# Minibinder design against a Bacteroidota translation initiation factor

The target was a translation initiation factor from Bacteroidota, or possibly one domain of it.

Target sequence: MKKKNNSGMVYSTNPNYTFEEQESSATTPEPEEQLLYVERDRKGRKGKTATLIAGFEGAEEDLKELARVLKAKCGVGGTAKNGEIIIQGDLRDKILGILQSEGYKVKKRGG

Starting binder sequence: QRRRRRLTRREERAYRRMLEQLDEFDEQFMELWDFLDYVDDGGDESDEERRLGRRLYRNYQRARRRFQRPRRDFYDLERRENQ

Folding the sequences together gives this model.
């Protein structure tokens, strides 16, 4: 079982041996095997709009990496957790194109 | 026929520099985003909260501006390498 350190320890695993039920080693499907949804985040937040990406399956580290790609290409802030990414701004069309270019199946959803 | 191109070492360094600055930007974004959620839920804004909000927004804008230069540097370099 691979353990994520919280302050500088990188790993401490038995080779070829795992105990299970602990998190962290979830396998992320290939992009072509996932369907992501892109929608407008409808919060008031003093009029600040955002775009929500939902439906991601896989490890949190891979979710955060996808979010980093989106933030870098869009030039804006965002957050990632619990299978969701929020990107500042109403960027649904741009994000749809980026996700498709990464190989994901993508649909716009909601209003 | 189209082929994927490896990044040069110069491009990789610029990309990593961009990501480091993005990490700093994320920190300021999260402080502002948490504040906006708090204000949205609480419903009142004291003068102190309004001043905090303006400061957090200014910090976010500054961090976003600092991020744009390494972002532009990387994508400009990538574009030239693709010519």
């Amino acid at each position: 079982m691979k353990k994520k350190n919280n302050s500088g320890m990188v790993y401490s695993t038995n080779p070829n041996y795992t105990f299970e039920e602990q998190e962290s080693s979830a396998t992320t499907p290939e992009p072509e095997e996932q369907l992501l949804y892109v929608e407008r985040d409808r919060k008031g937040r003093k009029g600040k709009t955002a775009t929500l990406i939902a439906g991601f399956e896989g490890a949190e580290e891979d979710l955060k990496e996808l979010a980093r790609v989106l933030k870098a290409k869009c030039g804006v802030g965002g957050t990632a957790k619990n299978g969701e990414i929020i990107i500042q701004g109403d960027l649904r069309d741009k994000i749809l194109g980026i996700l498709q270019s990464e190989g994901y199946k993508v649909k716009k959803r909601g209003g | 026929q189209r082929r994927r191109r490896r990044l040069t070492r110069r491009e990789e360094r610029a990309y990593r520099r961009m990501l480091e600055q993005l990490d700093e930007f994320d920190e300021q974004f999260m402080e502002l985003w948490d504040f906006l959620d708090y204000v949205d839920d609480g419903g009142d804004e004291s003068d102190e909260e309004r001043r905090l909000g303006r400061r957090l927004y200014r910090n976010y804008q500054r961090a976003r501006r600092r991020f744009q230069r390494p972002r532009r540097d990387f994508y400009d370099l990538e574009r030239r390498e693709n010519q």

All structures and binding effects described here were computed, and none were measured.

## Round 1: positions 60 and 71

Mutating the binder's tyrosine 60 to methionine and arginine 71 to leucine, both in helix 2, made predicted binding far inferior to that of the template (the best design so far, here the starting one). Tyr60 had hydrogen-bonded to the target's Gln88, and Arg71 to the backbone of the target's Ala72 and Lys73. Neither replacement could make those bonds, and the variant had no reliable pose. The blame could not be divided between the mutations.

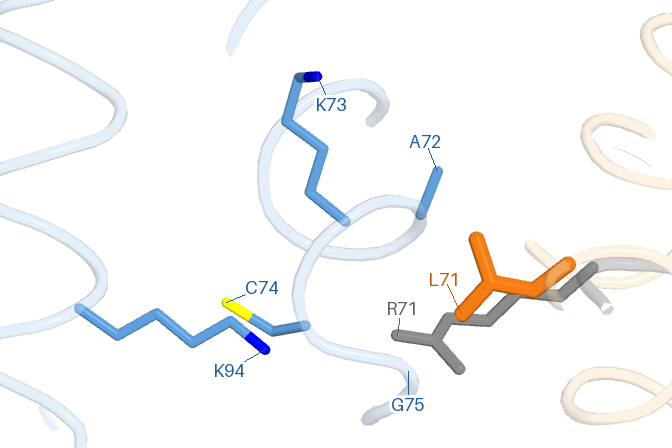
Arginine 71 to leucine near the target's Ala72, Lys73 and Gly75, overlaid on the earlier pose, with the old side chain gray, the new one orange and target residues blue. In every panel, a dashed line is a polar contact in that particular model; some don't hold up in repeat predictions, and the text doesn't count them.

## Round 2: position 37

In the model, aspartate 37 to glutamate left the binder about as sticky as the template. This helix 1 position kept its salt bridge to the target's Arg45, and the binder's Val39 gained contact with the target's Lys46. Either length of acidic side chain apparently served. The template kept Asp37.

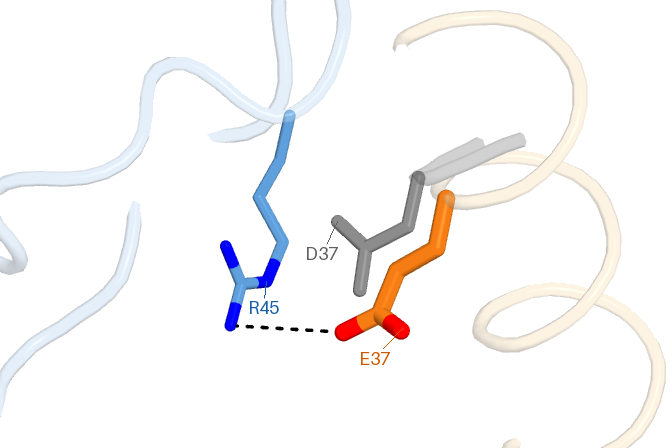
Aspartate 37 to glutamate beside the target's Arg45.

## Round 3: positions 23 and 75

Predictions for aspartate 23 to isoleucine with tyrosine 75 to lysine placed the pair far below the template. Asp23, in helix 1, had formed a salt bridge with the target's Arg68, while Tyr75, in helix 2, had rested against the target's Lys73. No dependable pose emerged. Losing the bridge, placing lysine near lysine, or both could have been responsible.

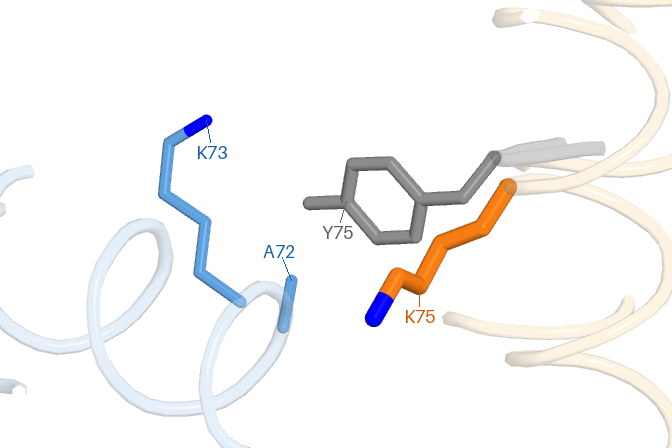
Tyrosine 75 to lysine near the target's Ala72 and Lys73.

## Round 4: position 29

Phenylalanine 29 to histidine was predicted to make the binder inferior to the template. The phenyl ring in helix 1 had covered the target's Gly77, Gly78 and Thr79. Histidine kept Gly77 and hydrogen-bonded to the target's Gln88, but let go of the other two. In this background, the new bond seemingly did not repay the lost packing.

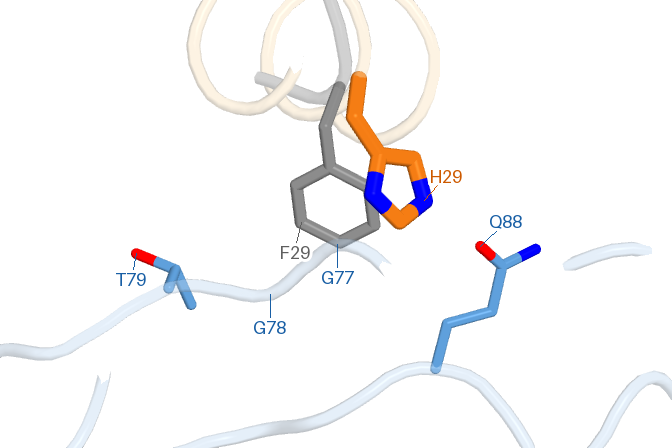
Phenylalanine 29 to histidine with the target's Gly77, Gly78, Thr79 and Gln88.

## Round 5: position 30

Methionine 30 to aspartate rendered the modelled binder far stickier, and this variant became the template. Met30, in helix 1, had leaned on the target's Thr79, which aspartate only grazed. Elsewhere, the binder's Trp33 reached the target's Gln88, Tyr60 bonded to the target's Gly77 backbone, and Phe67 met the target's Ala72, although Asp23 lost its salt bridge.

Aspartate's own contacts did not explain the gain. The shorter side chain may have let the helices settle differently, and its charge may have suited a target face rich in lysine and arginine.

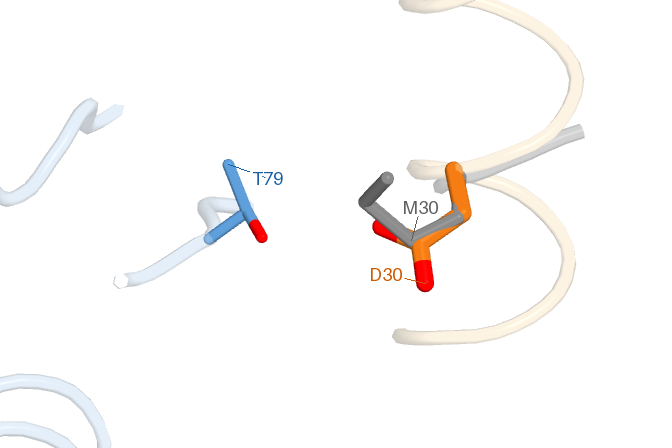
Methionine 30 to aspartate beside the target's Thr79.

## Round 6: position 75

Tyrosine 75 to aspartate was computed to be level with the template and was not kept. The ring had lain against the target's Ala72 and Lys73, whereas aspartate made no lasting contact. The binder's Arg71 picked up Ala72 packing and was no longer close to the target's like-charged Lys94, which may have offset the loss.

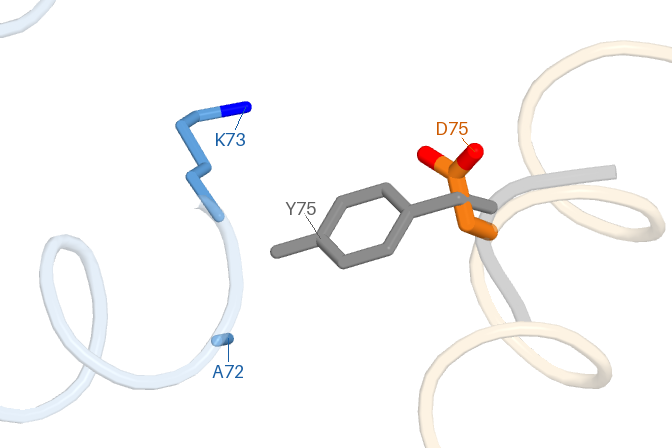
Tyrosine 75 to aspartate near the target's Ala72 and Lys73.

## Round 7: position 26

For predicted binding, aspartate 26 to asparagine was far inferior to the template. The helix 1 salt bridge to the target's Lys71 became a neutral hydrogen bond with some packing, and the binder's Tyr60 lost its bond to the target's Gly77. Because the two side chains are nearly the same shape, the charge was probably what mattered.

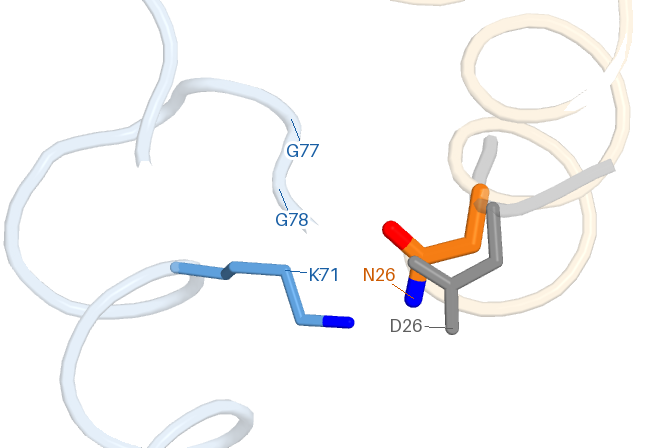
Aspartate 26 to asparagine with the target's Lys71, Gly77 and Gly78.

## Round 8: position 36

Leucine 36 to alanine left the binder far less sticky in the model. From helix 1, leucine had nestled against the target's Arg45, Lys46 and Lys48, whose long side chains offer nonpolar surface beneath their charged tips. Alanine was evidently too short to hold them. The binder's Asp40 also lost its bond to the target's Arg45 backbone, and contacts gained elsewhere did not compensate.

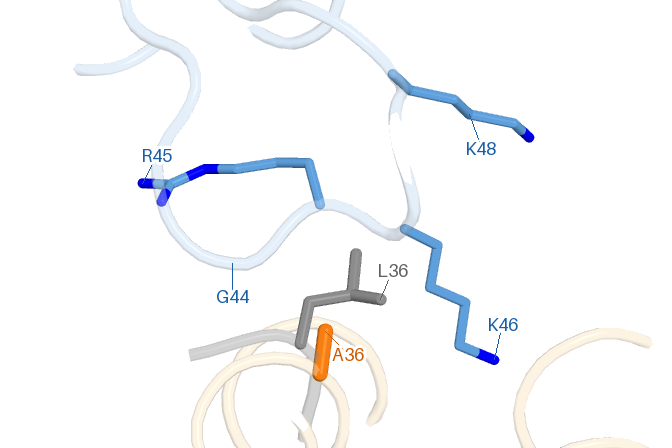
Leucine 36 to alanine near the target's Arg45, Lys46 and Lys48.

## Round 9: position 64

The prediction for arginine 64 to histidine put it level with the template, which stayed unchanged. Both residues hydrogen-bonded from helix 2 to the backbone of the target's Gly75, so arginine's length and charge appeared dispensable. The binder's Asp23 regained its salt bridge, while Tyr60 and Phe67 gave up some contact.

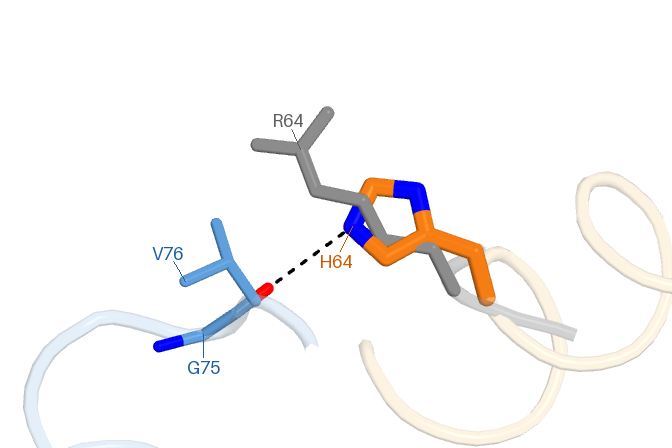
Arginine 64 to histidine beside the target's Gly75 and Val76.

## Round 10: position 60

Tyrosine 60 to valine was expected to bind less well than the template. Tyrosine had both packed against and hydrogen-bonded to the target's Gly77 and Gln88. Valine had no persistent contact, and the binder's Phe29, Trp33 and Leu36 each lost some packing. A short, branched residue may have filled this space poorly or suited the helix less.

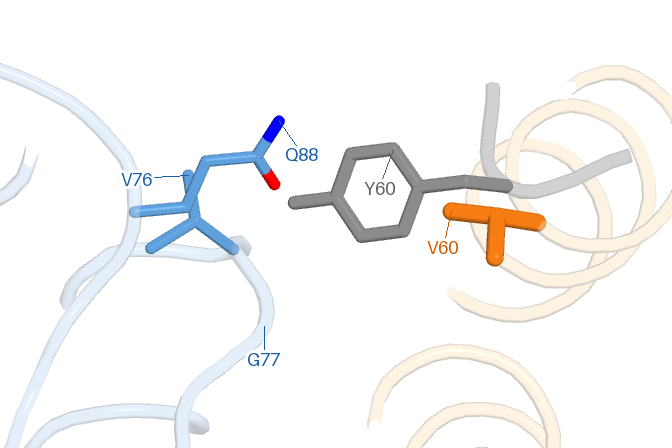
Tyrosine 60 to valine with the target's Val76, Gly77 and Gln88.

## Round 11: position 60

Tyrosine 60 to methionine, now on its own, made the modelled binder no more or less sticky, and Tyr60 stayed. Methionine merely brushed the target's Gln88, so tyrosine's hydrogen bonds looked expendable. Its advantage over valine may have come from length or helix preference. The result also cast suspicion on the Arg71 mutation in round 1, though that template differed.

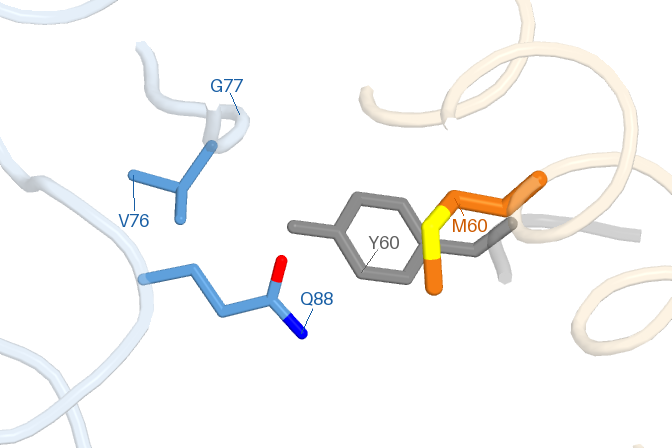
Tyrosine 60 to methionine with the target's Val76, Gly77 and Gln88.

## Round 12: positions 33 and 67

Tryptophan 33 to glutamine with phenylalanine 67 to methionine fell far below the template in predicted binding. Trp33, in helix 1, had spanned the target's Arg45, Lys48, Ala50, Ile86 and Gln88. Phe67, in helix 2, had covered the target's Ala72 and Gly75. Without these rings the model found no convincing pose, plausibly for want of broad packing surfaces, but neither mutation was tested alone.

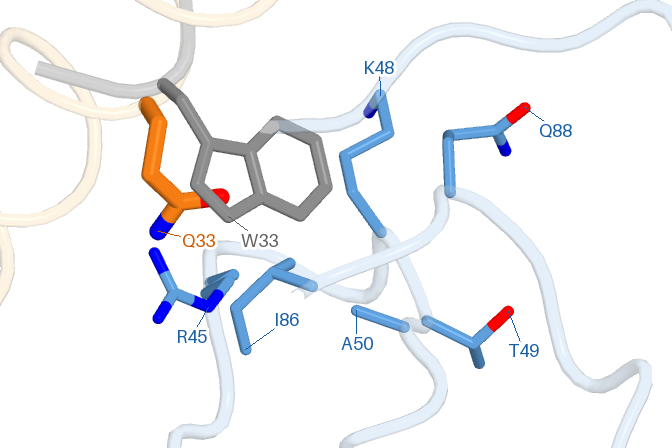
Tryptophan 33 to glutamine, overlaid on the earlier pose, near the target's Arg45, Lys48, Ala50, Ile86 and Gln88.

## Round 13: positions 36 and 39

Leucine 36 to isoleucine with valine 39 to isoleucine gave a binder predicted to be far inferior to the template. Of leucine's partners on the target, Ile36 kept only Arg45, and Ile39 lost valine's contact with the target's Lys46. The binder's Asp40 again lost its backbone bond. This part of helix 1 seemed to need a particular shape as well as hydrophobicity, although the two effects were not separated.

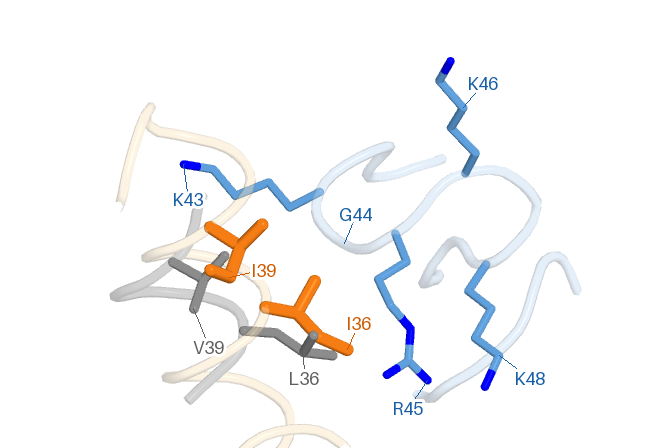
Leucine 36 to isoleucine and valine 39 to isoleucine near the target's Arg45, Lys46 and Lys48.

## Round 14: positions 29 and 64

Together, phenylalanine 29 to histidine and arginine 64 to tyrosine rendered the binder stickier in the model, and both entered the template. His29 lay on the target's Gly77 and Gly78 but missed Thr79. Tyr64 gave up arginine's backbone bond and only skimmed the target's Gly75. The binder's Leu22 moved from the target's Arg68 to Ala72, Asp23 recovered its bridge to the target's Arg68, and Trp33 lost some packing.

These contacts offered no clear explanation. His29 had been unfavorable in round 4, but the template had since acquired Asp30, so Tyr64 could not be given sole credit.

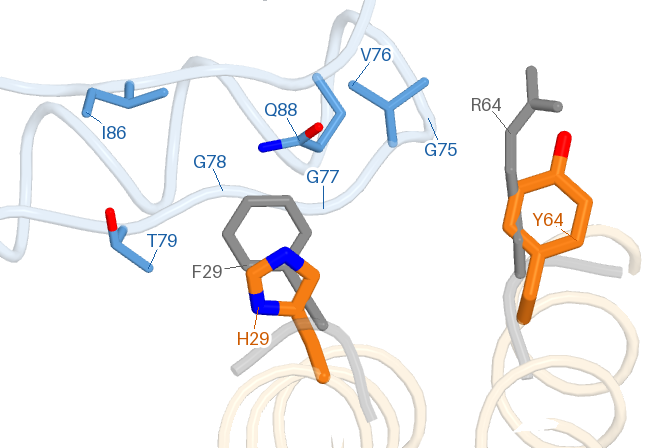
Phenylalanine 29 to histidine and arginine 64 to tyrosine with the target's Gly75, Gly77, Gly78 and Thr79.

## Round 15: position 71

Arginine 71 to asparagine was computed to lie far below the template. Arginine had rested on the target's Gly75 and bonded to the backbone of Ala72 and Lys73 at the end of a target helix, a natural place for a positive hydrogen-bond donor. The variant yielded no trustworthy pose. Asparagine, like leucine in round 1, probably lacked the reach and charge needed.

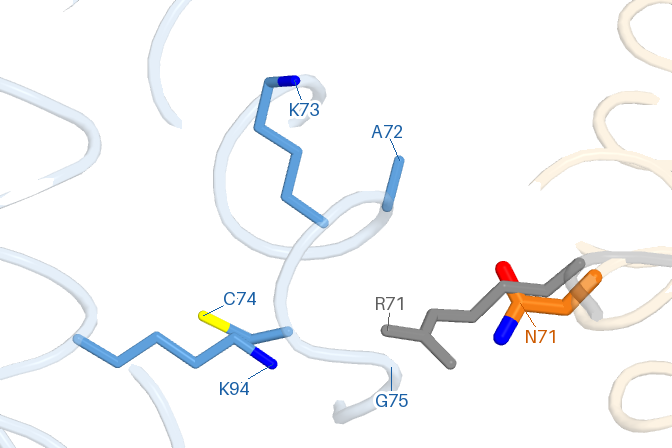
Arginine 71 to asparagine, overlaid on the earlier pose, near the target's Ala72, Lys73, Gly75 and Lys94.

## Round 16: position 19

In terms of predicted binding, leucine 19 to tyrosine was on par with the template and was not carried forward. The larger helix 1 side chain kept contact with the target's Arg68 and added Ala72, but the pose shifted. The position apparently accepted bulk without profiting from it.

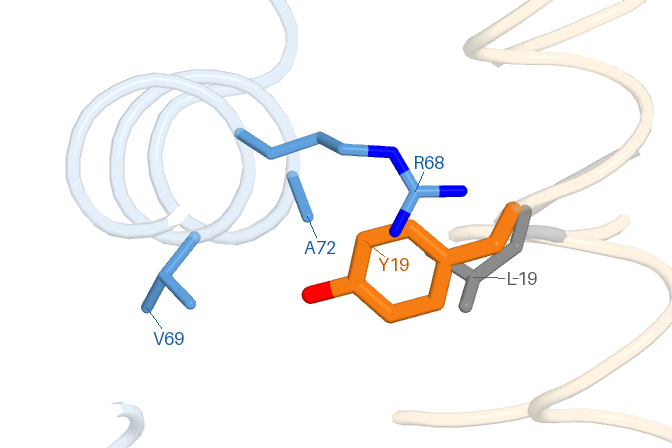
Leucine 19 to tyrosine near the target's Arg68, Val69 and Ala72, with the old binder overlaid on the new pose.

## Round 17: position 75

Tyrosine 75 to glutamate made the modelled binder far less sticky. Glutamate hardly reached the target's Ala72 and Lys73, where the ring had packed, though the binder's Trp33 regained the target's Arg45. Lost packing alone did not explain this, since aspartate had been tolerated in round 6. The newer template may have depended more on Tyr75.

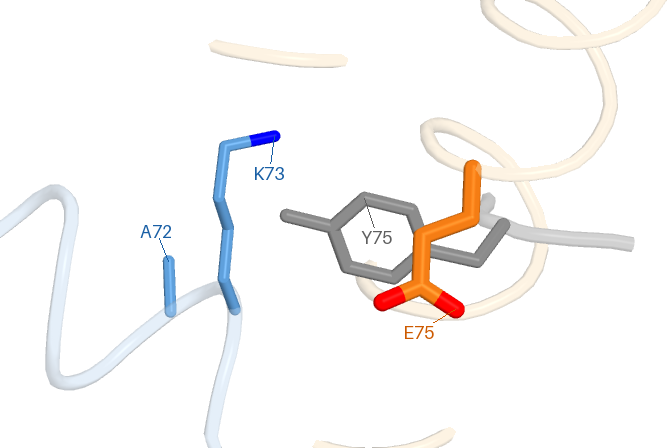
Tyrosine 75 to glutamate near the target's Ala72 and Lys73.

## Round 18: position 25

The prediction placed phenylalanine 25 to tryptophan far below the template. Phe25, in helix 1, had fitted against the target's Val76 and Gly77 loop. No credible pose was found with tryptophan, suggesting that the larger ring did not fit.

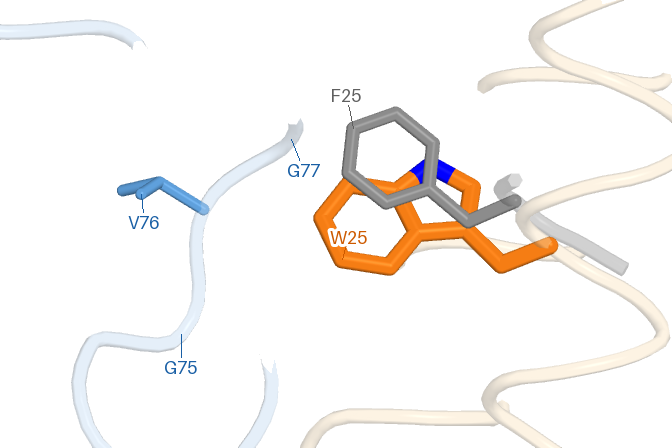
Phenylalanine 25 to tryptophan beside the target's Gly75, Val76 and Gly77.

## Final design

The best design came from round 14 and carried methionine 30 to aspartate, phenylalanine 29 to histidine and arginine 64 to tyrosine. It was predicted to bind far better than the starting design, with a confidently modelled interface.

Final binder sequence: QRRRRRLTRREERAYRRMLEQLDEFDEQHDELWDFLDYVDDGGDESDEERRLGRRLYRNYQRAYRRFQRPRRDFYDLERRENQ

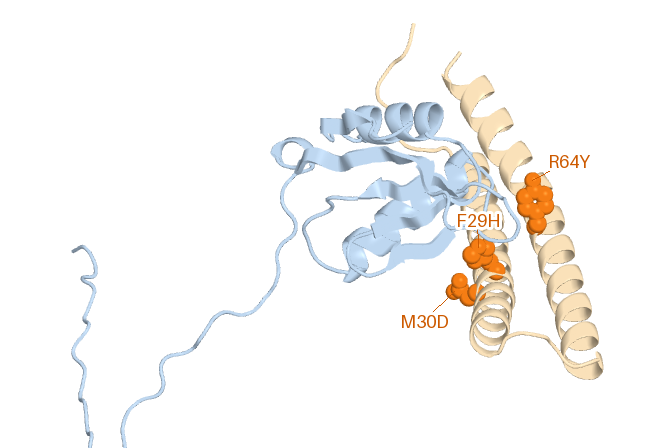
The final complex, with the target pale blue, the binder pale orange and side chains that differ from the start as orange spheres.

## What the predictions favored

The predictions favored acidic binder residues facing the target's basic ones. The clearest case was Asp26 against the target's Lys71. Either acid served at position 37 against the target's Arg45, which Asp40 also bridged, while Asp23 paired only intermittently with the target's Arg68. On helix 2, the predictions favored the long, positive Arg71 at the backbone of the target's Ala72 and Lys73.

Packing appeared to depend on shape: Phe25 on the target's Val76 and Gly77, and Leu36 by the target's Arg45. Trp33, Phe67 and Tyr75 were safest left aromatic, though the first two were only changed together and the third gave mixed results. Aspartate was strongly preferred to methionine at position 30, and His29 helped only in a design that also had Tyr64 and Asp30. Positions 19, 60 and 64 allowed some variation.

The changes to avoid, by these predictions, were neutralizing Asp26, replacing Arg71 with a shorter neutral residue, enlarging Phe25, shrinking Leu36, introducing isoleucine at both 36 and 39, and placing valine at 60 or glutamate at 75.